User: How does a nanobody grip a surface where greasy side chains lie among acids and lysines? The target is a PqqD family protein from Treponema pedis.

Target sequence: MNLKEYVLFRFEEKLNETCLIFDLKNYKCYTVGKDEYIILKGIQDNQPMKYLASMLKHSYENYTQSEIEHKIKTFIDELVNLDLIEV

Starting nanobody: QVQLQESGGGLVQPGGSLRLSCAASGRTFRSYTMGWFRQAPGKGREFVASISASDGYTDYTDSVKGRFTISRDNAKNTMYLQMNNLKPEDTATYYCARIRPLDLKITAEQADHWGQGTQVTVSS

This is the structural model for those sequences.
Amino acid sequence: MNLKEYVLFRFEEKLNETCLIFDLKNYKCYTVGKDEYIILKGIQDNQPMKYLASMLKHSYENYTQSEIEHKIKTFIDELVNLDLIEV
Amino acid sequence: QVQLQESGGGLVQPGGSLRLSCAASGRTFRSYTMGWFRQAPGKGREFVASISASDGYTDYTDSVKGRFTISRDNAKNTMYLQMNNLKPEDTATYYCARIRPLDLKITAEQADHWGQGTQVTVSS
């Protein structure tokens, strides 16, 4: 899966660890957090789902690995619905 | 344009049950993650439960797991919260909310539309 070529994202550590997502095709911007940035960066770096979930484990200590993977899948499905990613 | 309307609140004894409904107007219900939040007097709105748009995945705050069940009926544009084994600490105004996409954690700041709330009072 790959982010669409018109999608950019930028992590702003000095702005309370905010991630901005720019949709240059539809002229939209989304504001998300560090965990979402980790997922976007991992997608860009071709990391497997299990690795992404392991990186989020400390943020979701009361969730199993499988539950975290489902949260990531839901996030990816939302990217698909917004036309921001090709799976 | 989007309107959310809760119903089903009331006064109940500890151990009792209530079912809340959230009726949504407009075409956007089925495309959005929906959530229930609650607010006790003098406190902020706290997350209770959410249900995803894509596959109906549900999530709950720890204090309600096993007691509350969220569901949705996209044909009726309605979300439900079945609340069993109610406790005095569940007393609050309950709000349904539409959640902006792309947030892994569901907080009140991620809600872009709110209902007007329905009161739930659990009193012995």

Reply: It has to cover the nonpolar groups while accommodating the charges around them. Here the binder's CDR3 lies against a largely hydrophobic patch, and its CDR2 meets a more polar helical face. Every structure and binding outcome we discuss is computed, not measured. Numbering runs sequentially along each chain, without an antibody scheme, and each mutant is compared with the parent sequence, meaning the best design so far.

User: In CDR3, binder D103 sits near target E36. Is D103→N a weaker or stronger partner?

Reply: Much stronger, the prediction says, and it becomes the parent sequence. N103 only grazes target T31, E36 and E78, so the benefit probably comes from removing repulsion between two acids.

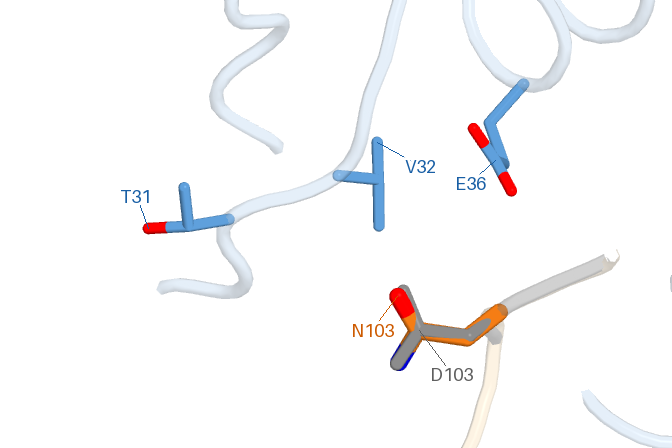
D103→N near target T31, V32 and E36, with the old side chain gray, the new one orange and target residues blue. The close-ups each come from a single predicted structure, whose polar contacts are dashed; the text counts only contacts that most of the models share.

User: Binder L102 rests against target Y30, F75, E78, L79 and L82, and L104 against target D35, E36, I39 and K71. Is L102→F + L104→E a gain, a loss or neutral?

Reply: A large predicted loss, with no reliable pose. Phenylalanine may crowd its pocket, and glutamate brings charge toward two target acids, but their effects cannot be separated.

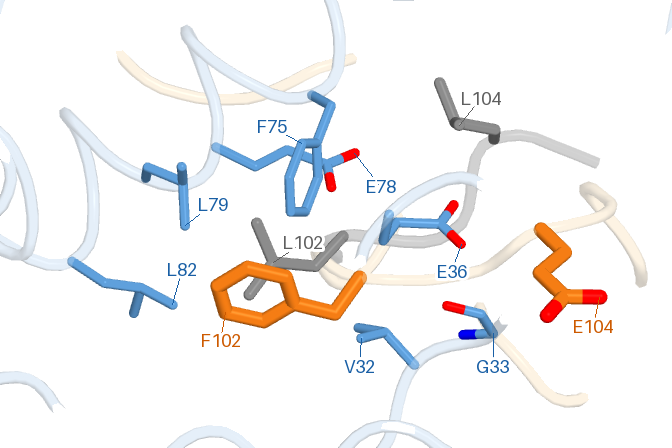
L102→F + L104→E with target E36, F75, E78, L79 and L82.

User: In CDR2, D55 hydrogen-bonds to target H70 and forms a salt bridge with target K73. How does D55→W + L104→G compare with the parent sequence?

Reply: It falls far short in predicted affinity and finds no convincing placement. Tryptophan cannot make that salt bridge and glycine has no side chain to bury, so either could be responsible.

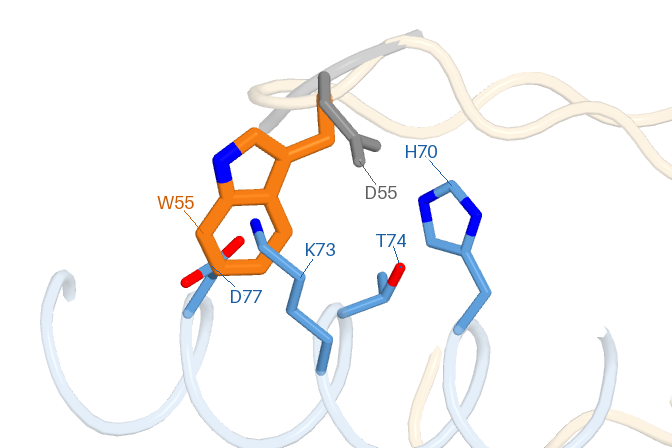
D55→W laid onto the parent's pose beside target H70, K73, T74 and D77.

User: N103 makes only glancing contacts, while L104 lies by target I39. Does N103→H + L104→I bind more weakly or more strongly?

Reply: More strongly in the model, and both edits carry forward. H103 packs against target V32. I104 keeps the backbone hydrogen bond to target E36 and meets target D35, I39, Y60 and F75. Closer nonpolar packing may outweigh the contacts that binder S54 and P101 lose, though neither edit alone can be credited.

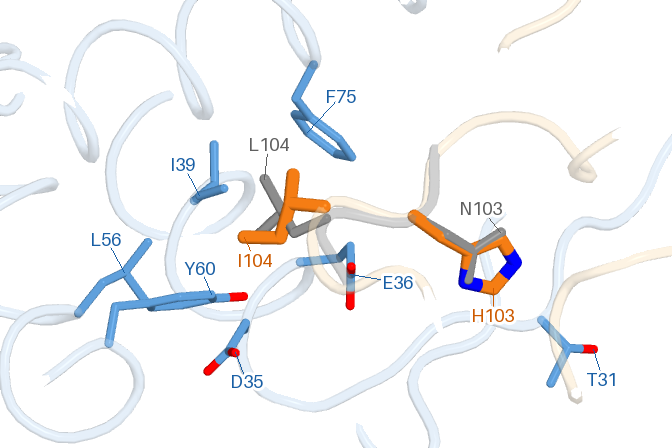
N103→H + L104→I among target T31, E36, I39, Y60 and F75.

User: S52 in CDR2 brushes target T74, and L102 sits in its pocket. How would you label S52→L + L102→E?

Reply: A heavy computed loss, without a dependable pose. Burying a carboxylate among target Y30, F75 and L79, close to target E78, looks costly, although the larger residue at 52 may contribute.

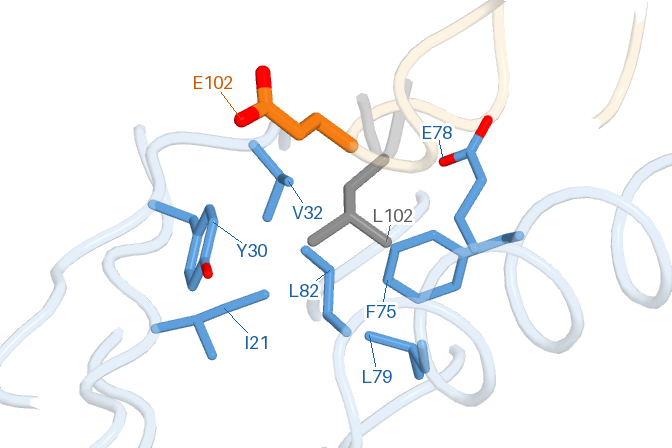
L102→E with target Y30, F75, E78, L79 and L82.

User: Binder Y57 lies against target H70 and K71, near D55 and its polar bonds. Where does D55→Q + Y57→G stand?

Reply: Far below the parent sequence in modelled binding. The nanobody docks differently, and neither new residue holds a steady contact. Losing both a charge and an aromatic ring probably unmoors CDR2.

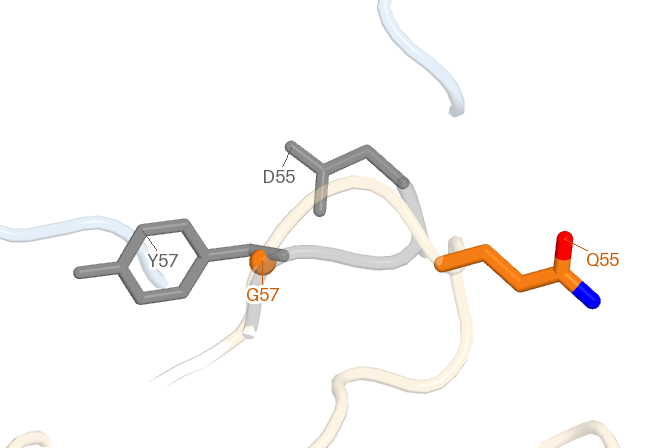
D55→Q + Y57→G in superimposed models, with no target residue close enough to draw.

User: S52 skims target T74, and T58, also in CDR2, has no lasting contact. Is S52→T + T58→P weaker or stronger?

Reply: Stronger, by prediction, making this the parent sequence. T52 packs on target T74, and binder P101 regains target L82, though Y57 leaves target K71. P58 stays out of contact. The added methyl may fill a gap, or proline may stiffen the loop; the pair leaves this open.

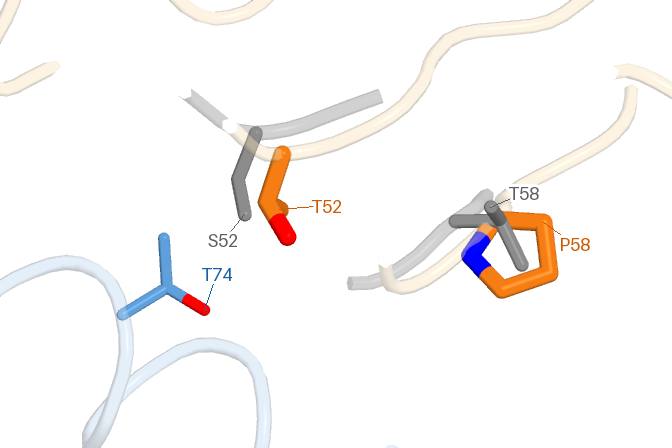
S52→T + T58→P beside target T74.

User: Neither S31 in CDR1 nor Q110 in CDR3 steadily touches the target. Gain, loss or neutral for S31→T + Q110→N?

Reply: Neutral, as computed, so neither is kept. Binder T31 reaches target N81, apparently to little effect, and N110 makes no steady contact.

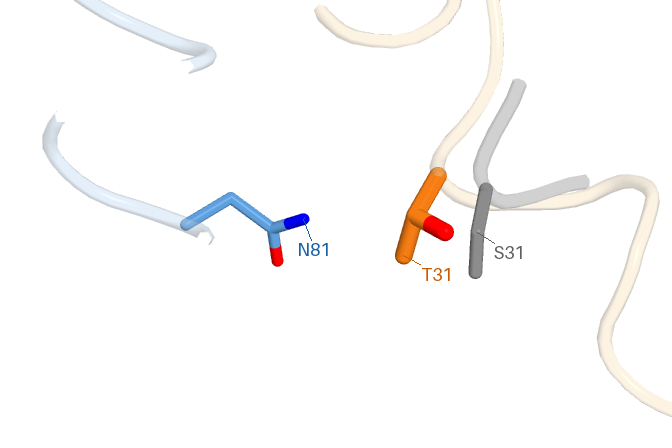
S31→T beside target N81.

User: D55 engages target H70 and K73, while K105 in CDR3 leans on target Y60. How does D55→E + K105→H compare?

Reply: Its predicted affinity is far lower. E55 keeps the salt bridge but loses the bond to target H70, and H105 merely grazes target E36 and Y60. The longer acid may fit poorly, or the lysine's packing may be missed.

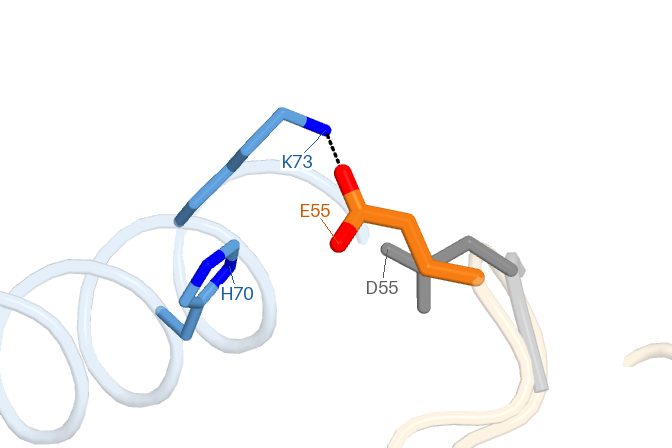
D55→E beside target H70 and K73.

User: Is S31→T alone, at that non-contacting serine, weaker or stronger?

Reply: Neither, the model suggests, and the parent sequence stands. The threonine only brushes target N81, so this position seems peripheral.

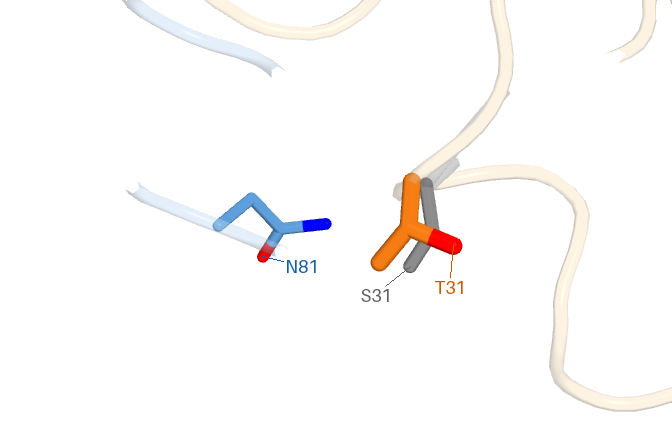
S31→T as a single edit near target N81.

User: D59 in CDR2 packs against and hydrogen-bonds to target Y63, and pairs with target K71. P101 in CDR3 touches target L82. What label fits D59→Y + P101→M?

Reply: A large predicted loss, with no trustworthy pose. Tyrosine gives up the salt bridge, and methionine removes proline's restraint on the backbone just before L102. Either might disrupt the fit.

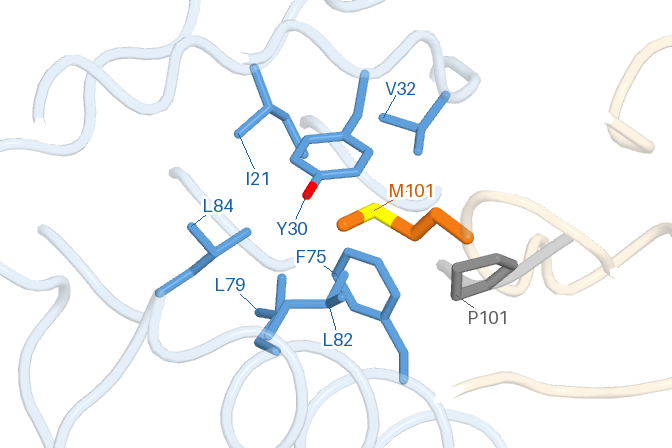
P101→M near target Y30, F75, L79, L82 and L84.

User: How does D55→S, changing only the partner of target H70 and K73, compare with the parent sequence?

Reply: It falls far short in the prediction. S55 holds no steady contact, and binder D59 and P101 lose packing too. This isolates position 55: serine is presumably too short, and lacks the charge, to replace aspartate's bonds.

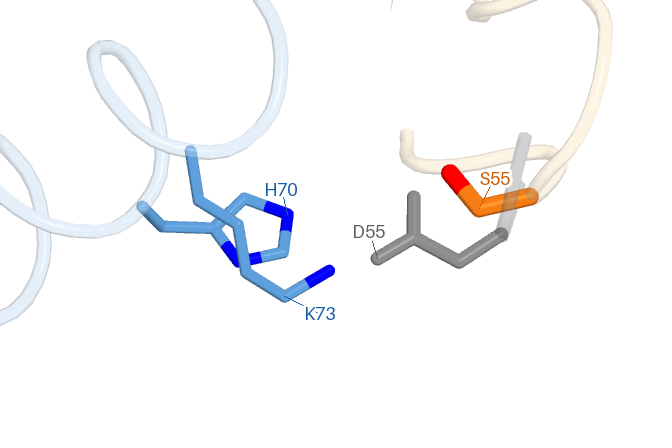
D55→S beside target H70 and K73.

User: H103 now hydrogen-bonds to the backbone of target T31 and touches target V32. I104 meets target D35, I39, Y60 and F75. Is H103→Y + I104→F weaker or stronger?

Reply: Weaker, as modelled, so it is set aside. Y103 trades both contacts for packing on target E78. F104 reaches further, to target L56 and I68, but leaves target F75, and binder D55 loses its salt bridge. The bulkier rings may shift the binder, offsetting the extra contact.

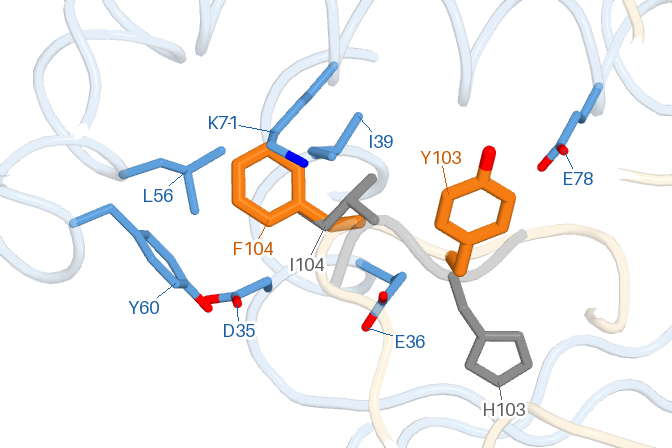
H103→Y + I104→F among target E36, I39, L56, Y60 and E78.

User: With P101 on target L82 and I104 in its hydrophobic site, is P101→A + I104→L a gain, a loss or neutral?

Reply: A steep computed loss. A101 only skims target T74, F75 and E78, while L104 still packs well. Binder S31 and S54 gain hydrogen bonds, but D55 loses target K73 and D59 loses target Y63. Since leucine served in earlier parents, suspicion falls on removing the proline, though that edit is not isolated.

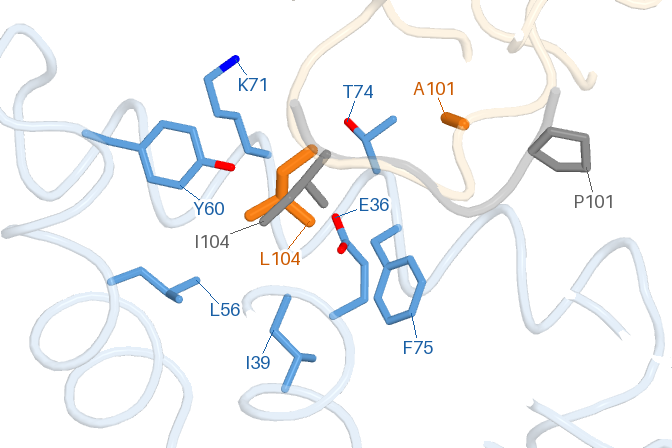
P101→A + I104→L near target I39, Y60, K71, T74 and F75.

User: I99 in CDR3 has no stable target contact. Where does I99→V stand?

Reply: It closely matches the parent sequence in predicted binding and is not adopted. V99 also stays off the target, which probably explains this, although binder I104 picks up target E36 and K71.

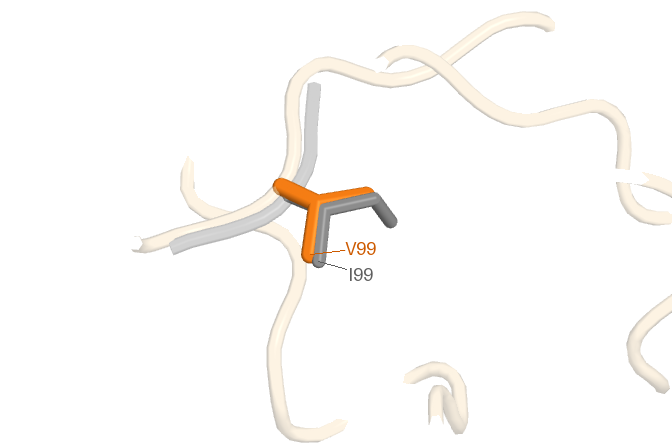
I99→V, with no target residue near enough to draw.

User: Is I104→M, replacing the isoleucine against target I39, Y60 and F75, weaker or stronger?

Reply: Apparently neither in the model, so isoleucine stays. M104 keeps those partners and the backbone bond to target E36, and reaches target K71 and I72. A flexible hydrophobic chain of similar size seems to fill the space equally well.

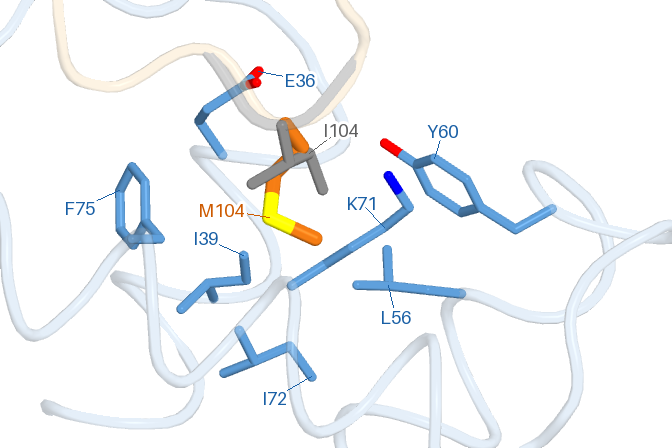
I104→M among target E36, I39, Y60, I72 and F75.

User: T52 rests on target T74, and S54 in CDR2 on target D77. How would you label T52→G + S54→R?

Reply: A predicted loss. R54 forms a salt bridge with target D77 and touches target N81, but G52 loses contact, and binder D55 exchanges target H70 and K73 for T74. The new charge pair seems not to repay that rearrangement, whichever edit causes it.

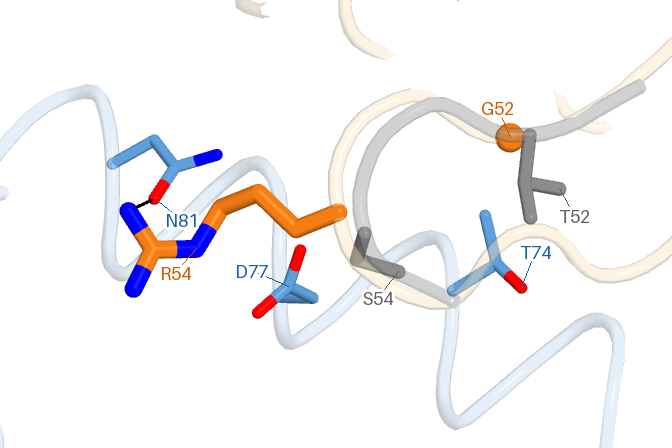
T52→G + S54→R beside target T74, D77 and N81.

User: How does I104→A, at the residue packed against target D35, I39, Y60 and F75, compare with the parent sequence?

Reply: Its computed affinity falls far short. A104 retains the backbone bond to target E36 but none of the packing, and binder D55 loses its salt bridge. A methyl group probably leaves the site underfilled.

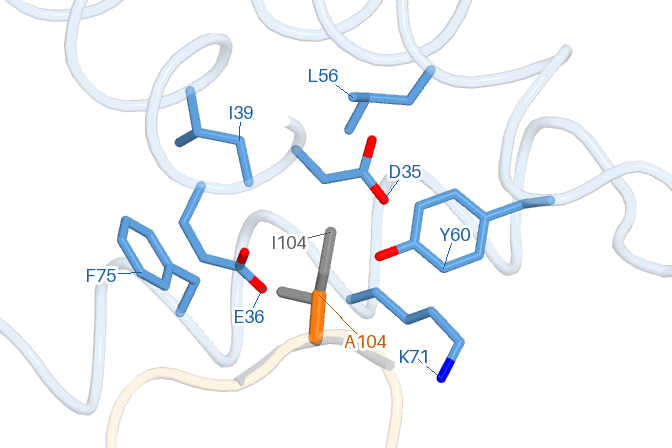
I104→A among target E36, I39, Y60 and F75.

User: Which design comes out best overall?

Reply: The one carrying S52→T + T58→P + D103→H + L104→I relative to the start. It has a confidently modelled interface and is predicted to bind far better than the starting nanobody.

Final sequence: QVQLQESGGGLVQPGGSLRLSCAASGRTFRSYTMGWFRQAPGKGREFVASITASDGYPDYTDSVKGRFTISRDNAKNTMYLQMNNLKPEDTATYYCARIRPLHIKITAEQADHWGQGTQVTVSS

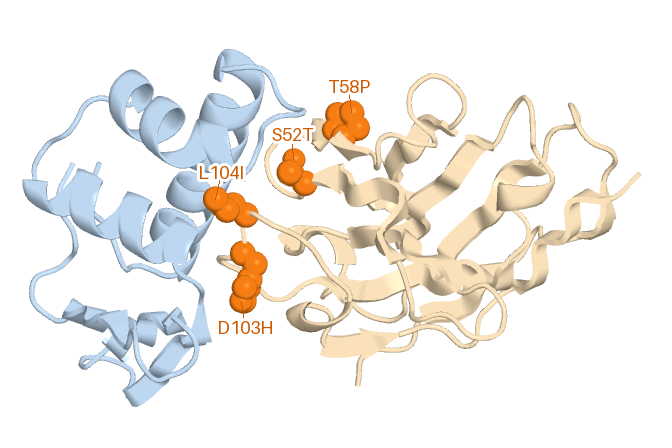
The whole final complex, with the target pale blue, the binder pale orange and side chains that differ from the start as orange spheres.

User: What does this target want from a binder?

Reply: The predictions favor two hydrophobic anchors in CDR3. Binder L102 sits among target Y30, F75, L79 and L82, and a medium-sized nonpolar residue at 104, such as isoleucine or methionine, meets target I39, Y60 and F75. Their backbones hydrogen-bond to target E78 and E36, respectively. Between them, position 103 does best without a negative charge, with histidine in the top design.

In CDR2, the models favor aspartate at 55 for target H70 and K73. The best design also has T52 against target T74, Y57 against target H70, and D59 engaging target Y63 and K71. Support for these, and for P101 and L102, rests on contacts and paired edits, so it is less direct.

The clearest things to avoid are an acid at 103, a tiny side chain at 104 and serine in place of D55. Acids or aromatic rings at either anchor also accompany predicted losses, though only alongside other edits.